Engineer: The target is an Lcl C-terminal domain-containing protein from Campylobacterota: MKKIFVLSTLSIAVLYSGFWPDFSFAYEHGKGNVDKNFARDNKKQIVLDKKDKKFYYDAKPSKKMNYHDAVQYCEKMDYLGYTKWQLPTKEEMRSLLELSRRDVTVKHAFKHIQKGIYWSSTKDRKNEAWYFDFELGRYFVADMNKKFYALCVGREK

The starting design is a 71-residue minibinder: SRKEALKEFKKALKDFEEALKTGEGIKDTNASVMKLLAALKEKYGFSDEELKGYKKRLKKNFKILAEIEAQ

A model of the two together, with the target as the first chain:
Amino acid sequence: MKKIFVLSTLSIAVLYSGFWPDFSFAYEHGKGNVDKNFARDNKKQIVLDKKDKKFYYDAKPSKKMNYHDAVQYCEKMDYLGYTKWQLPTKEEMRSLLELSRRDVTVKHAFKHIQKGIYWSSTKDRKNEAWYFDFELGRYFVADMNKKFYALCVGREK
Amino acid sequence: SRKEALKEFKKALKDFEEALKTGEGIKDTNASVMKLLAALKEKYGFSDEELKGYKKRLKKNFKILAEIEAQ
Repeated sequence: MKKIFVLSTLSIAVLYSGFWPDFSFAYEHGKGNVDKNFARDNKKQIVLDKKDKKFYYDAKPSKKMNYHDAVQYCEKMDYLGYTKWQLPTKEEMRSLLELSRRDVTVKHAFKHIQKGIYWSSTKDRKNEAWYFDFELGRYFVADMNKKFYALCVGREK
Repeated sequence: SRKEALKEFKKALKDFEEALKTGEGIKDTNASVMKLLAALKEKYGFSDEELKGYKKRLKKNFKILAEIEAQ
């Protein structure tokens, strides 16, 4: 089948109804958008969010751990002389999504984010917290006992 | 059973896709799909390979949902 096109469209229809034509097959592997706001410092192995003045640890992936261990993992991190690393909020993690990417739905600047599930620091209920699935490009809540990856954020003044 | 769990997930997936088309019930069907997918992996031991096609289909559906949420 030829790619229809549509014409691309597509986005116009969103304004008028909840009906979507099936355009999901039009997204192609490898065509992900590049968000220039995020830049990697390869020597320091961090990713900079220039607009929000934040930086993310990207030297190696973490092991999977429960929520409380993920919080402590970031708070105990001492990297590049910075000791105020934290598990990112839901909003910070949401800012890292890049849904146009095929394999790992994260901003292009990251090299070591795994195709998997990452905790955010944001709680939702007594024993639940928000997580981000960088394979599916989606977020939801899970029991804090689940073991997921952790990514750590540093913030500039 | 694994068979029953998969059948339940397939129904939730179809319900979510219908909700995306109609605009009704998106939140509840999204929640059902995510919960049932987690159960397939953790309670019923489905491998990544066994779920590959469903995850690809879900990824496309979540792109559609994100476009709806952006308006």

Where do they meet?

Analyst: The target offers strand residues, including Tyr131, Arg138 and Phe140, and loop residues Leu99, Arg102, Glu135, Leu136 and Lys146. The binder's second helix lies against Phe140 and reaches Lys146, while its third covers Leu136 and Arg138. All structures here are predicted, and every outcome comes from scoring those modelled interfaces, not from measurement.

Engineer: Each step edits the template, the best binder so far, and the contact partners we name are the target's. What about Ile64Tyr, at a third-helix position with no stable contact?

Analyst: Predicted binding is weaker. Tyr64 finds no partner either, but the binder shifts, and its Met34 and Lys35 leave Phe140 while its Glu42 leaves Lys146. New contacts from binder Lys27 apparently fail to compensate.

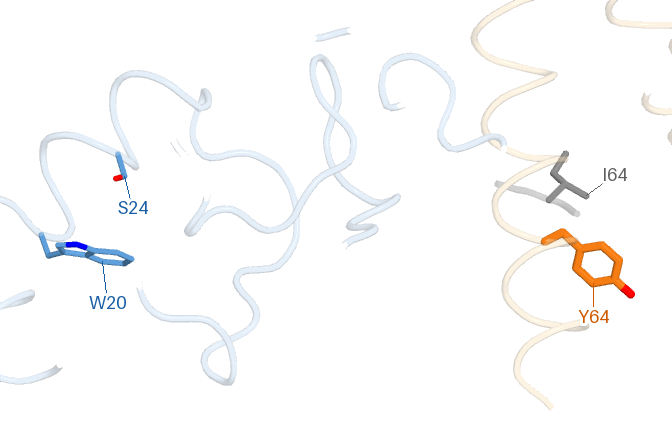
Ile64Tyr near target Trp20 and Ser24, with the old side chain gray, the new one orange and target residues blue. Dashes in these pictures mark polar contacts in a single prediction; the text goes by what most predictions agree on, which may be fewer bonds.

Engineer: Next come Leu20Val, Lys35Glu, Lys56Asp and Lys60Glu. Lys35 rests on Phe140, Lys60 grazes target Ser24, and the others have no regular partner.

Analyst: A large predicted loss. Glu35 lacks the Phe140 contact, Asp56 only brushes Arg102, and the binder moves, breaking the Lys146 salt bridge. Losing lysine's long chain against the ring may contribute.

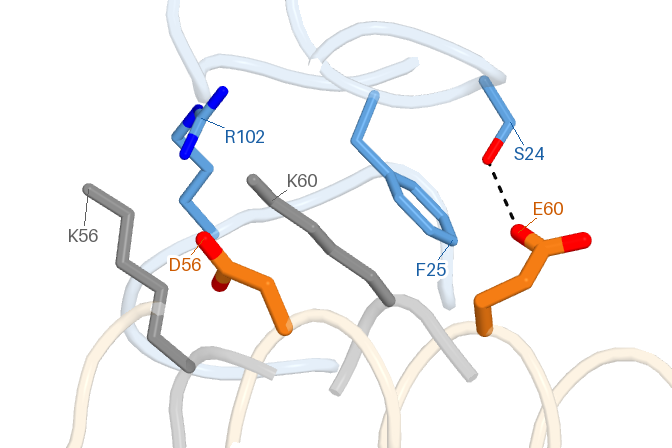
Lys60Glu and Lys56Asp with target Ser24, Phe25 and Arg102.

Engineer: And Gly23Leu, Leu37Met, Phe62Asp and Ile68Trp? Phe62, in the third helix, lies against Leu136 and Arg138, Leu37 skims Leu136, and the rest are uninvolved.

Analyst: This is predicted to bind far worse, with no reliable placement. A small charged group where a ring covered Leu136 is one plausible cause.

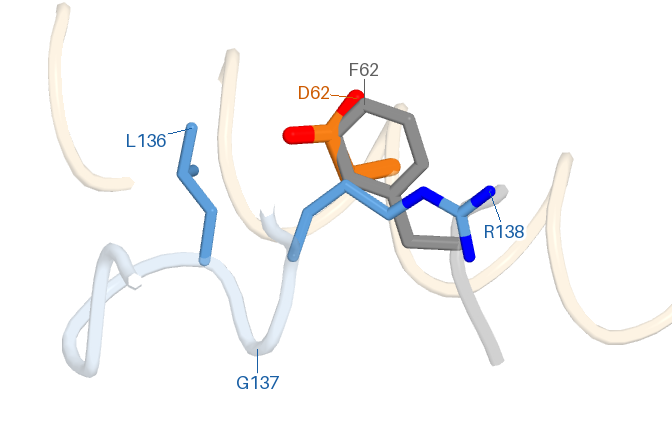
Phe62Asp overlaid on the template pose, with target Leu136 and Arg138.

Engineer: Take Glu42Pro, Lys60Arg, Glu67Lys and Ile68Leu. Glu42 pairs with Lys146, Lys60 and Glu67 graze target Ser24 and Tyr27, and Ile68 is free.

Analyst: The predicted effect is strongly negative, and the complex becomes uncertain. Proline cannot make the salt bridge and may distort the second helix, though it is not tested alone.

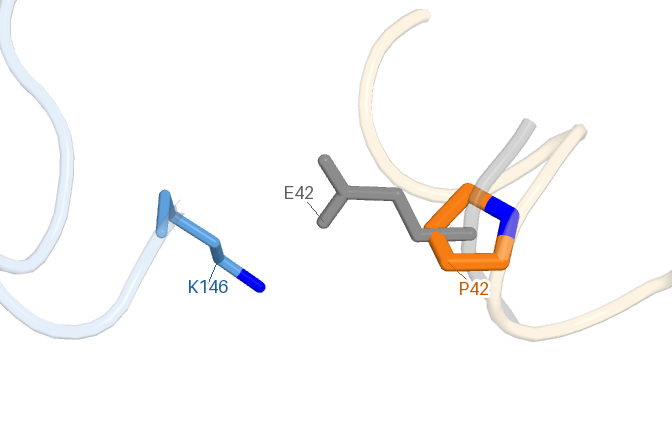
Glu42Pro overlaid on the template pose, with target Lys146.

Engineer: What of Phe62Tyr, at the Leu136 and Arg138 contact, with Ile68Glu at that free position?

Analyst: It is far inferior by the score and has no dependable pose. The added hydroxyl may fit poorly there, or Glu68 may be responsible.

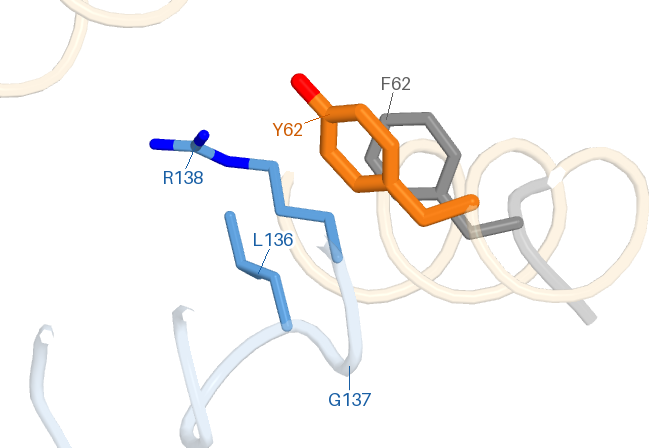
Phe62Tyr with target Leu136, Gly137 and Arg138.

Engineer: Now Asn30Phe, Glu42Lys, Lys59Tyr and Leu65Phe. Asn30 grazes Arg138, Leu65 leans on it, and Glu42 pairs with Lys146. Lys59 touches Leu136 and hydrogen-bonds to the backbone of Arg101 and Arg102.

Analyst: Predicted binding is much weaker, with no settled arrangement. Lys42 would put like charges together, and Tyr59 lacks the amine that bonded to the loop, so either could hurt.

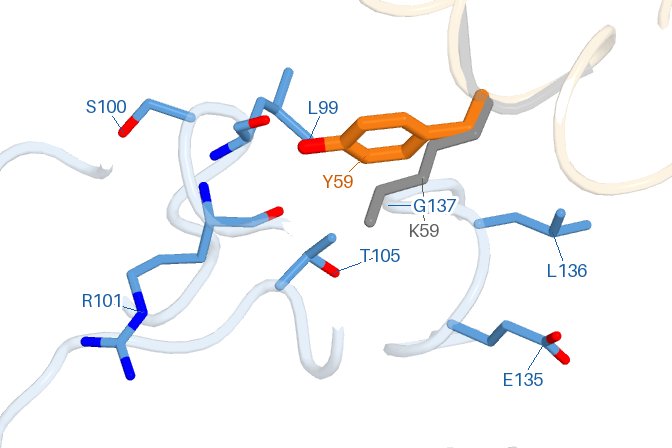
Lys59Tyr overlaid on the template pose, near target Arg101, Glu135 and Leu136.

Engineer: How about Lys35Arg, Leu58Ser, Ile64Ser and Leu65Ile? Lys35 meets Phe140, Leu58 skims Leu136, Leu65 meets Arg138, and Ile64 has no partner.

Analyst: The predicted loss is large, and docking is unresolved. Two serines in place of hydrophobic residues could loosen the third helix.

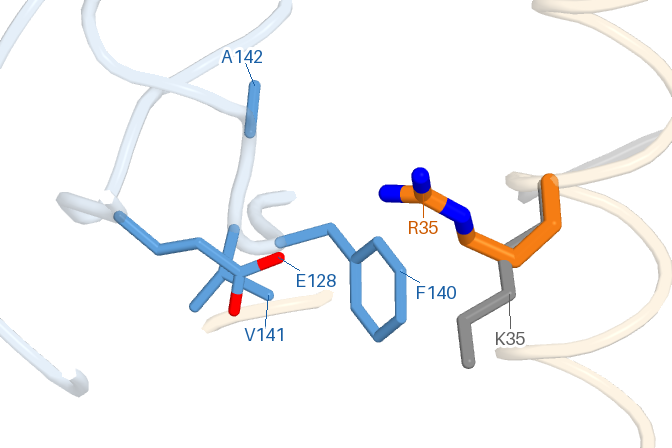
Lys35Arg overlaid on the template pose, near target Glu128 and Phe140.

Engineer: Then Glu8Lys, Asp15Asn, Glu24Lys and Asn30His. Only Asn30, in the second helix, reaches the target, lightly touching Arg138.

Analyst: Predicted binding is stronger, so all four enter the template. The pose shifts, and His30 both hydrogen-bonds to Arg138 and lies against it, as a polar ring can. That may explain the gain, but the other edits also make the binder more positive.

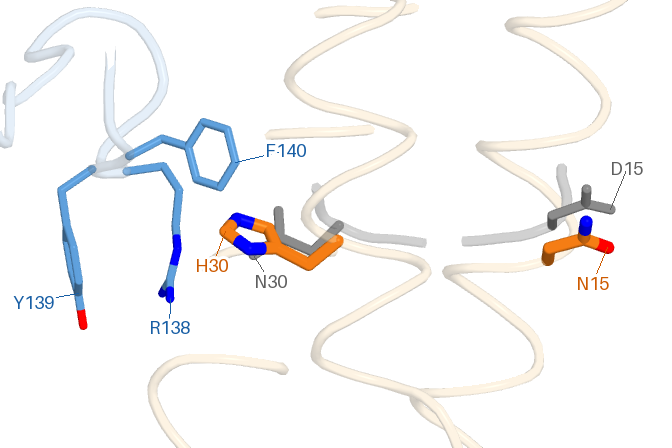
Asn30His and Asp15Asn, with target Arg138, Tyr139 and Phe140.

Engineer: From there, consider Met34Phe, Glu42Leu, Lys59Leu and Glu69Arg. Met34 now spans Arg138 and Phe140, and Lys59 bonds to the Arg102 backbone. Glu42 and Glu69 pair with Lys146 and Arg138.

Analyst: The variant is predicted to bind much worse and cannot be placed with confidence. These side chains cannot keep those polar links, and Arg69 would likely repel Arg138.

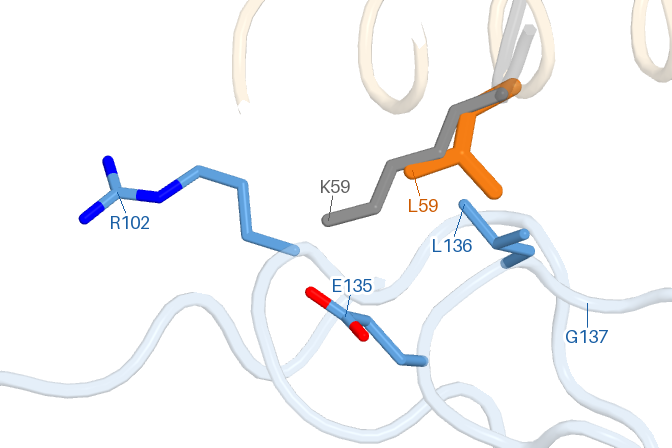
Lys59Leu overlaid on the template pose, with target Arg102, Glu135 and Leu136.

Engineer: What about Leu37Met, Lys55Glu, Lys59Thr and Lys63Leu? Leu37 skims Leu136, Lys55 pairs with Glu135, and Lys59 and Lys63 bond to the backbone at Arg102 and Leu99.

Analyst: The predicted effect is sharply negative. The binder shifts so that Glu55 and Thr59 bond to Arg138, which His30 abandons, and the Lys146 bridge breaks. Leu63 still touches Leu99 but loses the hydrogen bond. The lysines probably help hold the third helix in position.

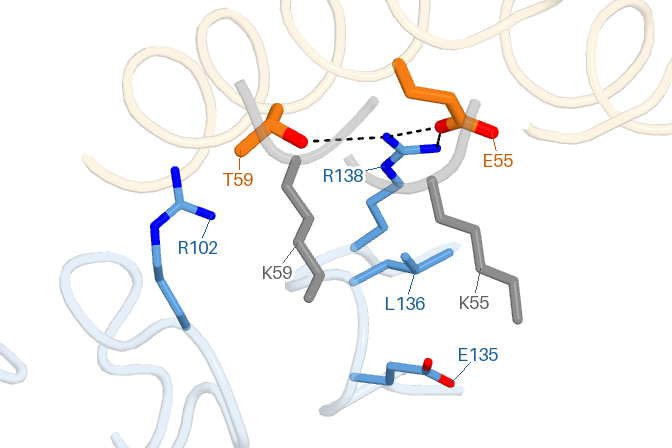
Lys59Thr and Lys55Glu with target Arg102, Glu135, Leu136 and Arg138.

Engineer: And Met34Val alone, where methionine lies across Arg138 and Phe140?

Analyst: By the score it is far inferior. Val34 keeps Phe140, which His30 now touches too, but no longer reaches Arg138. A short, branched side chain probably fills this space less well and suits a helix less.

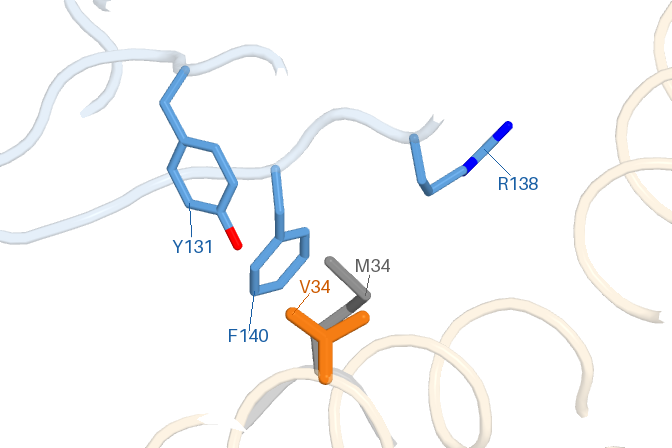
Met34Val with target Tyr131, Arg138 and Phe140.

Engineer: Next are His30Asp, Lys55Arg, Lys59Tyr and Glu69His. His30 and Glu69 hold Arg138, Lys55 holds Glu135, and Lys59 holds the Arg102 backbone.

Analyst: A large predicted loss, with no trustworthy pose. Polar contacts on both helices are altered together, so the cause cannot be singled out.

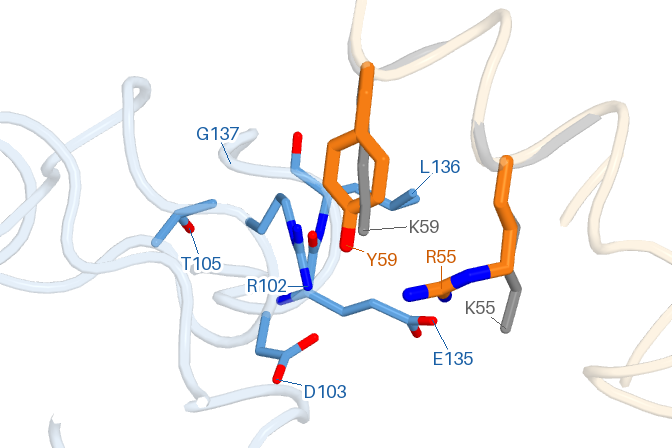
Lys59Tyr and Lys55Arg overlaid on the template pose, near target Arg102, Glu135 and Leu136.

Engineer: Take His30Trp, Lys55Glu, Lys63Leu and Leu65Phe. His30 and Leu65 contact Arg138, Lys55 pairs with Glu135, and Lys63 bonds to Leu99.

Analyst: Predicted binding is far weaker, and placement is uncertain. Larger rings may crowd Arg138, and Glu55 would face another acid.

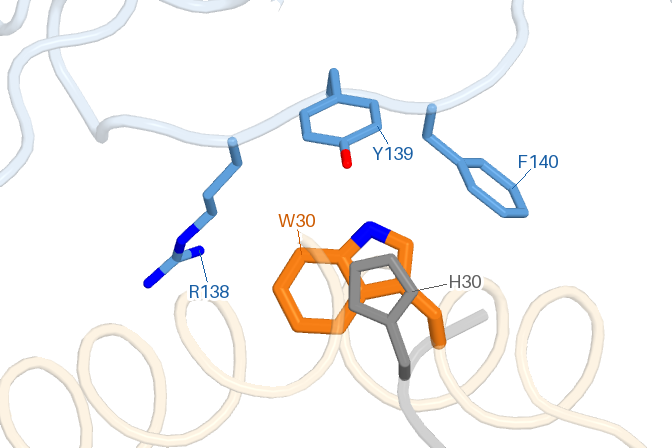
His30Trp with target Arg138, Tyr139 and Phe140.

Engineer: What about Lys43Glu, at a second-helix position with no lasting target contact?

Analyst: It is superior by the score and joins the template. Glu43 has no partner either, so contacts do not explain the result.

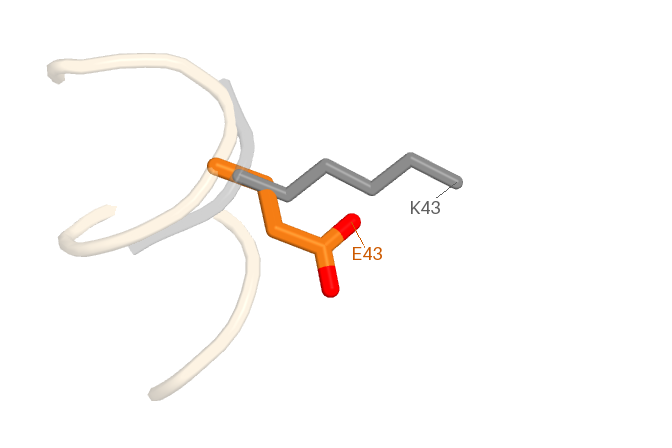
Lys43Glu, with no target residue close enough to draw.

Engineer: Then Gly23Arg, in a loop without target contact, and Glu42Asp, at the Lys146 salt bridge?

Analyst: A predicted gain, and both are carried forward. Asp42 keeps the bridge, while Arg23 stays off the target. The shorter acid may position the charge better, but the loop edit could matter too.

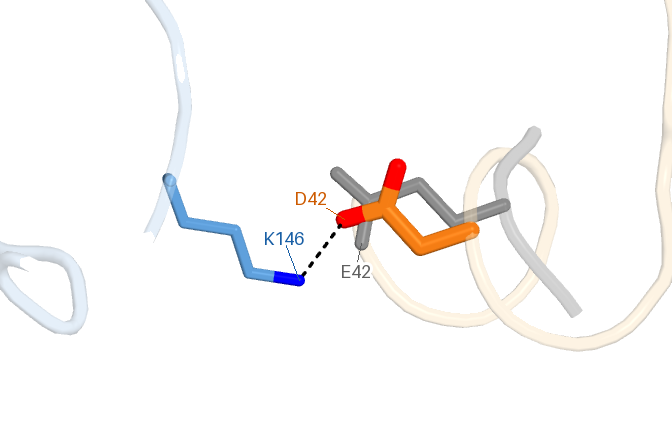
Glu42Asp with target Lys146.

Engineer: Now Leu37Lys, Phe62Tyr, Ala66Phe and Glu69Tyr. Leu37 and Ala66 graze Leu136 and Leu99, Phe62 covers Leu136 and Arg138, and Glu69 pairs with Arg138.

Analyst: This is predicted to bind far worse, without a credible pose. Added bulk and the loss of the acid beside Arg138 are both plausible causes.

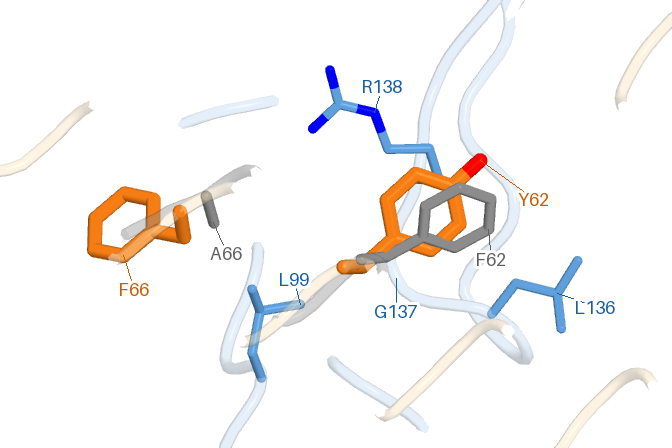
Phe62Tyr and Ala66Phe overlaid on the template pose, with target Leu99, Leu136 and Arg138.

Engineer: How about Lys10Glu, His30Leu, Met34Lys and Lys35Glu? Lys10 has no partner, His30 bonds to Arg138, and Met34 and Lys35 rest on Phe140.

Analyst: The predicted effect is heavily negative, leaving the complex unresolved. Leucine cannot make histidine's hydrogen bond, and the new charges probably suit Phe140 poorly.

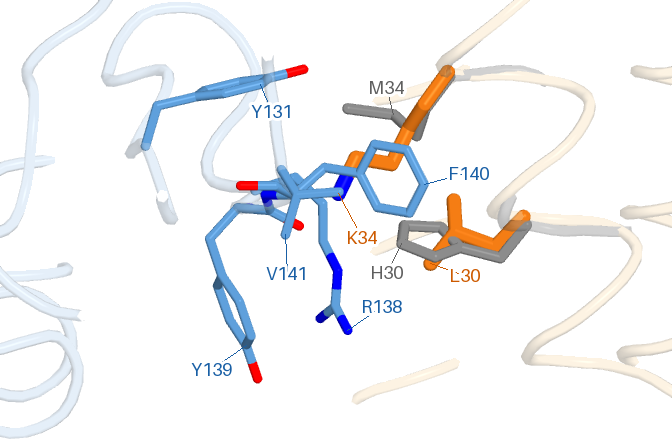
Met34Lys and His30Leu overlaid on the template pose, near target Tyr131, Arg138 and Phe140.

Engineer: And Met34Ile with Phe62Glu, which replace a contact on Phe140 and the ring over Leu136 and Arg138?

Analyst: Predicted binding is much weaker, with no firm placement. Isoleucine branches like valine, and glutamate puts charge beside Leu136, so both may contribute.

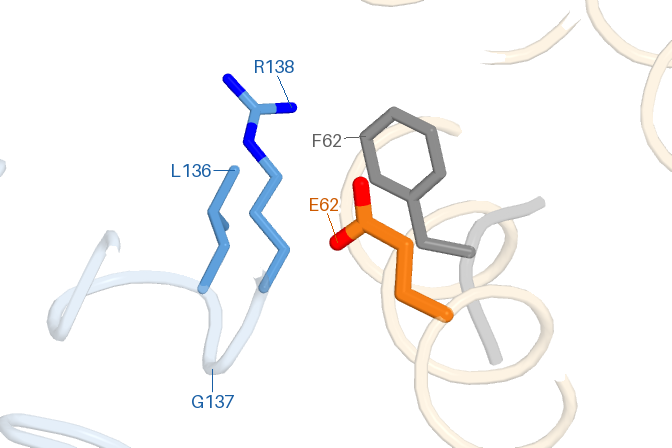
Phe62Glu with target Leu136, Gly137 and Arg138.

Engineer: What of Leu65Arg, where leucine leans on Arg138?

Analyst: The predicted loss is large, and no reliable pose emerges. This edit alone is enough, probably because it swaps nonpolar packing for a positive charge beside Arg138.

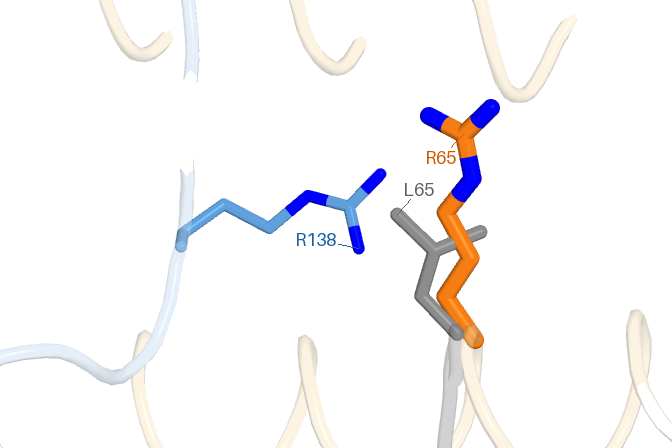
Leu65Arg overlaid on the template pose, with target Arg138.

Engineer: Which design comes out best?

Analyst: The one carrying Glu8Lys, Asp15Asn, Gly23Arg, Glu24Lys, Asn30His, Glu42Asp and Lys43Glu. It has a confidently modelled interface and is predicted to bind far better than the start: SRKEALKKFKKALKNFEEALKTRKGIKDTHASVMKLLAALKDEYGFSDEELKGYKKRLKKNFKILAEIEAQ

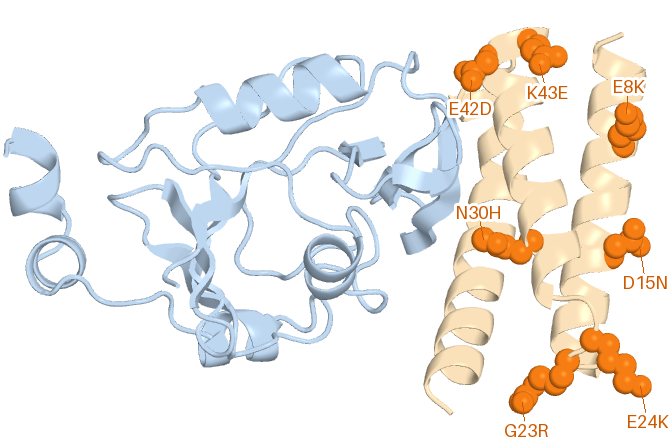
The final complex, with the target pale blue, the binder pale orange and side chains that differ from the start as orange spheres.

Engineer: So what does this target want from a binder?

Analyst: The predictions favor surrounding target Arg138 with a hydrogen-bonding histidine at binder position 30, nonpolar Phe62 and Leu65, and an acid at 69. Phe62 also covers Leu136, while binder Ala31, Met34 and Lys35 lie against Phe140. At the edges, they favor an acid at 42 for Lys146, a lysine at 55 for Glu135, and lysines at 59 and 63 for the backbone at Arg102 and Leu99.

They most clearly disfavor valine at 34, arginine at 65 and tyrosine at 64. Replacing Phe62, removing the third helix's contacting lysines or reversing salt-bridge charges also looks best avoided, although that evidence comes only from combined edits.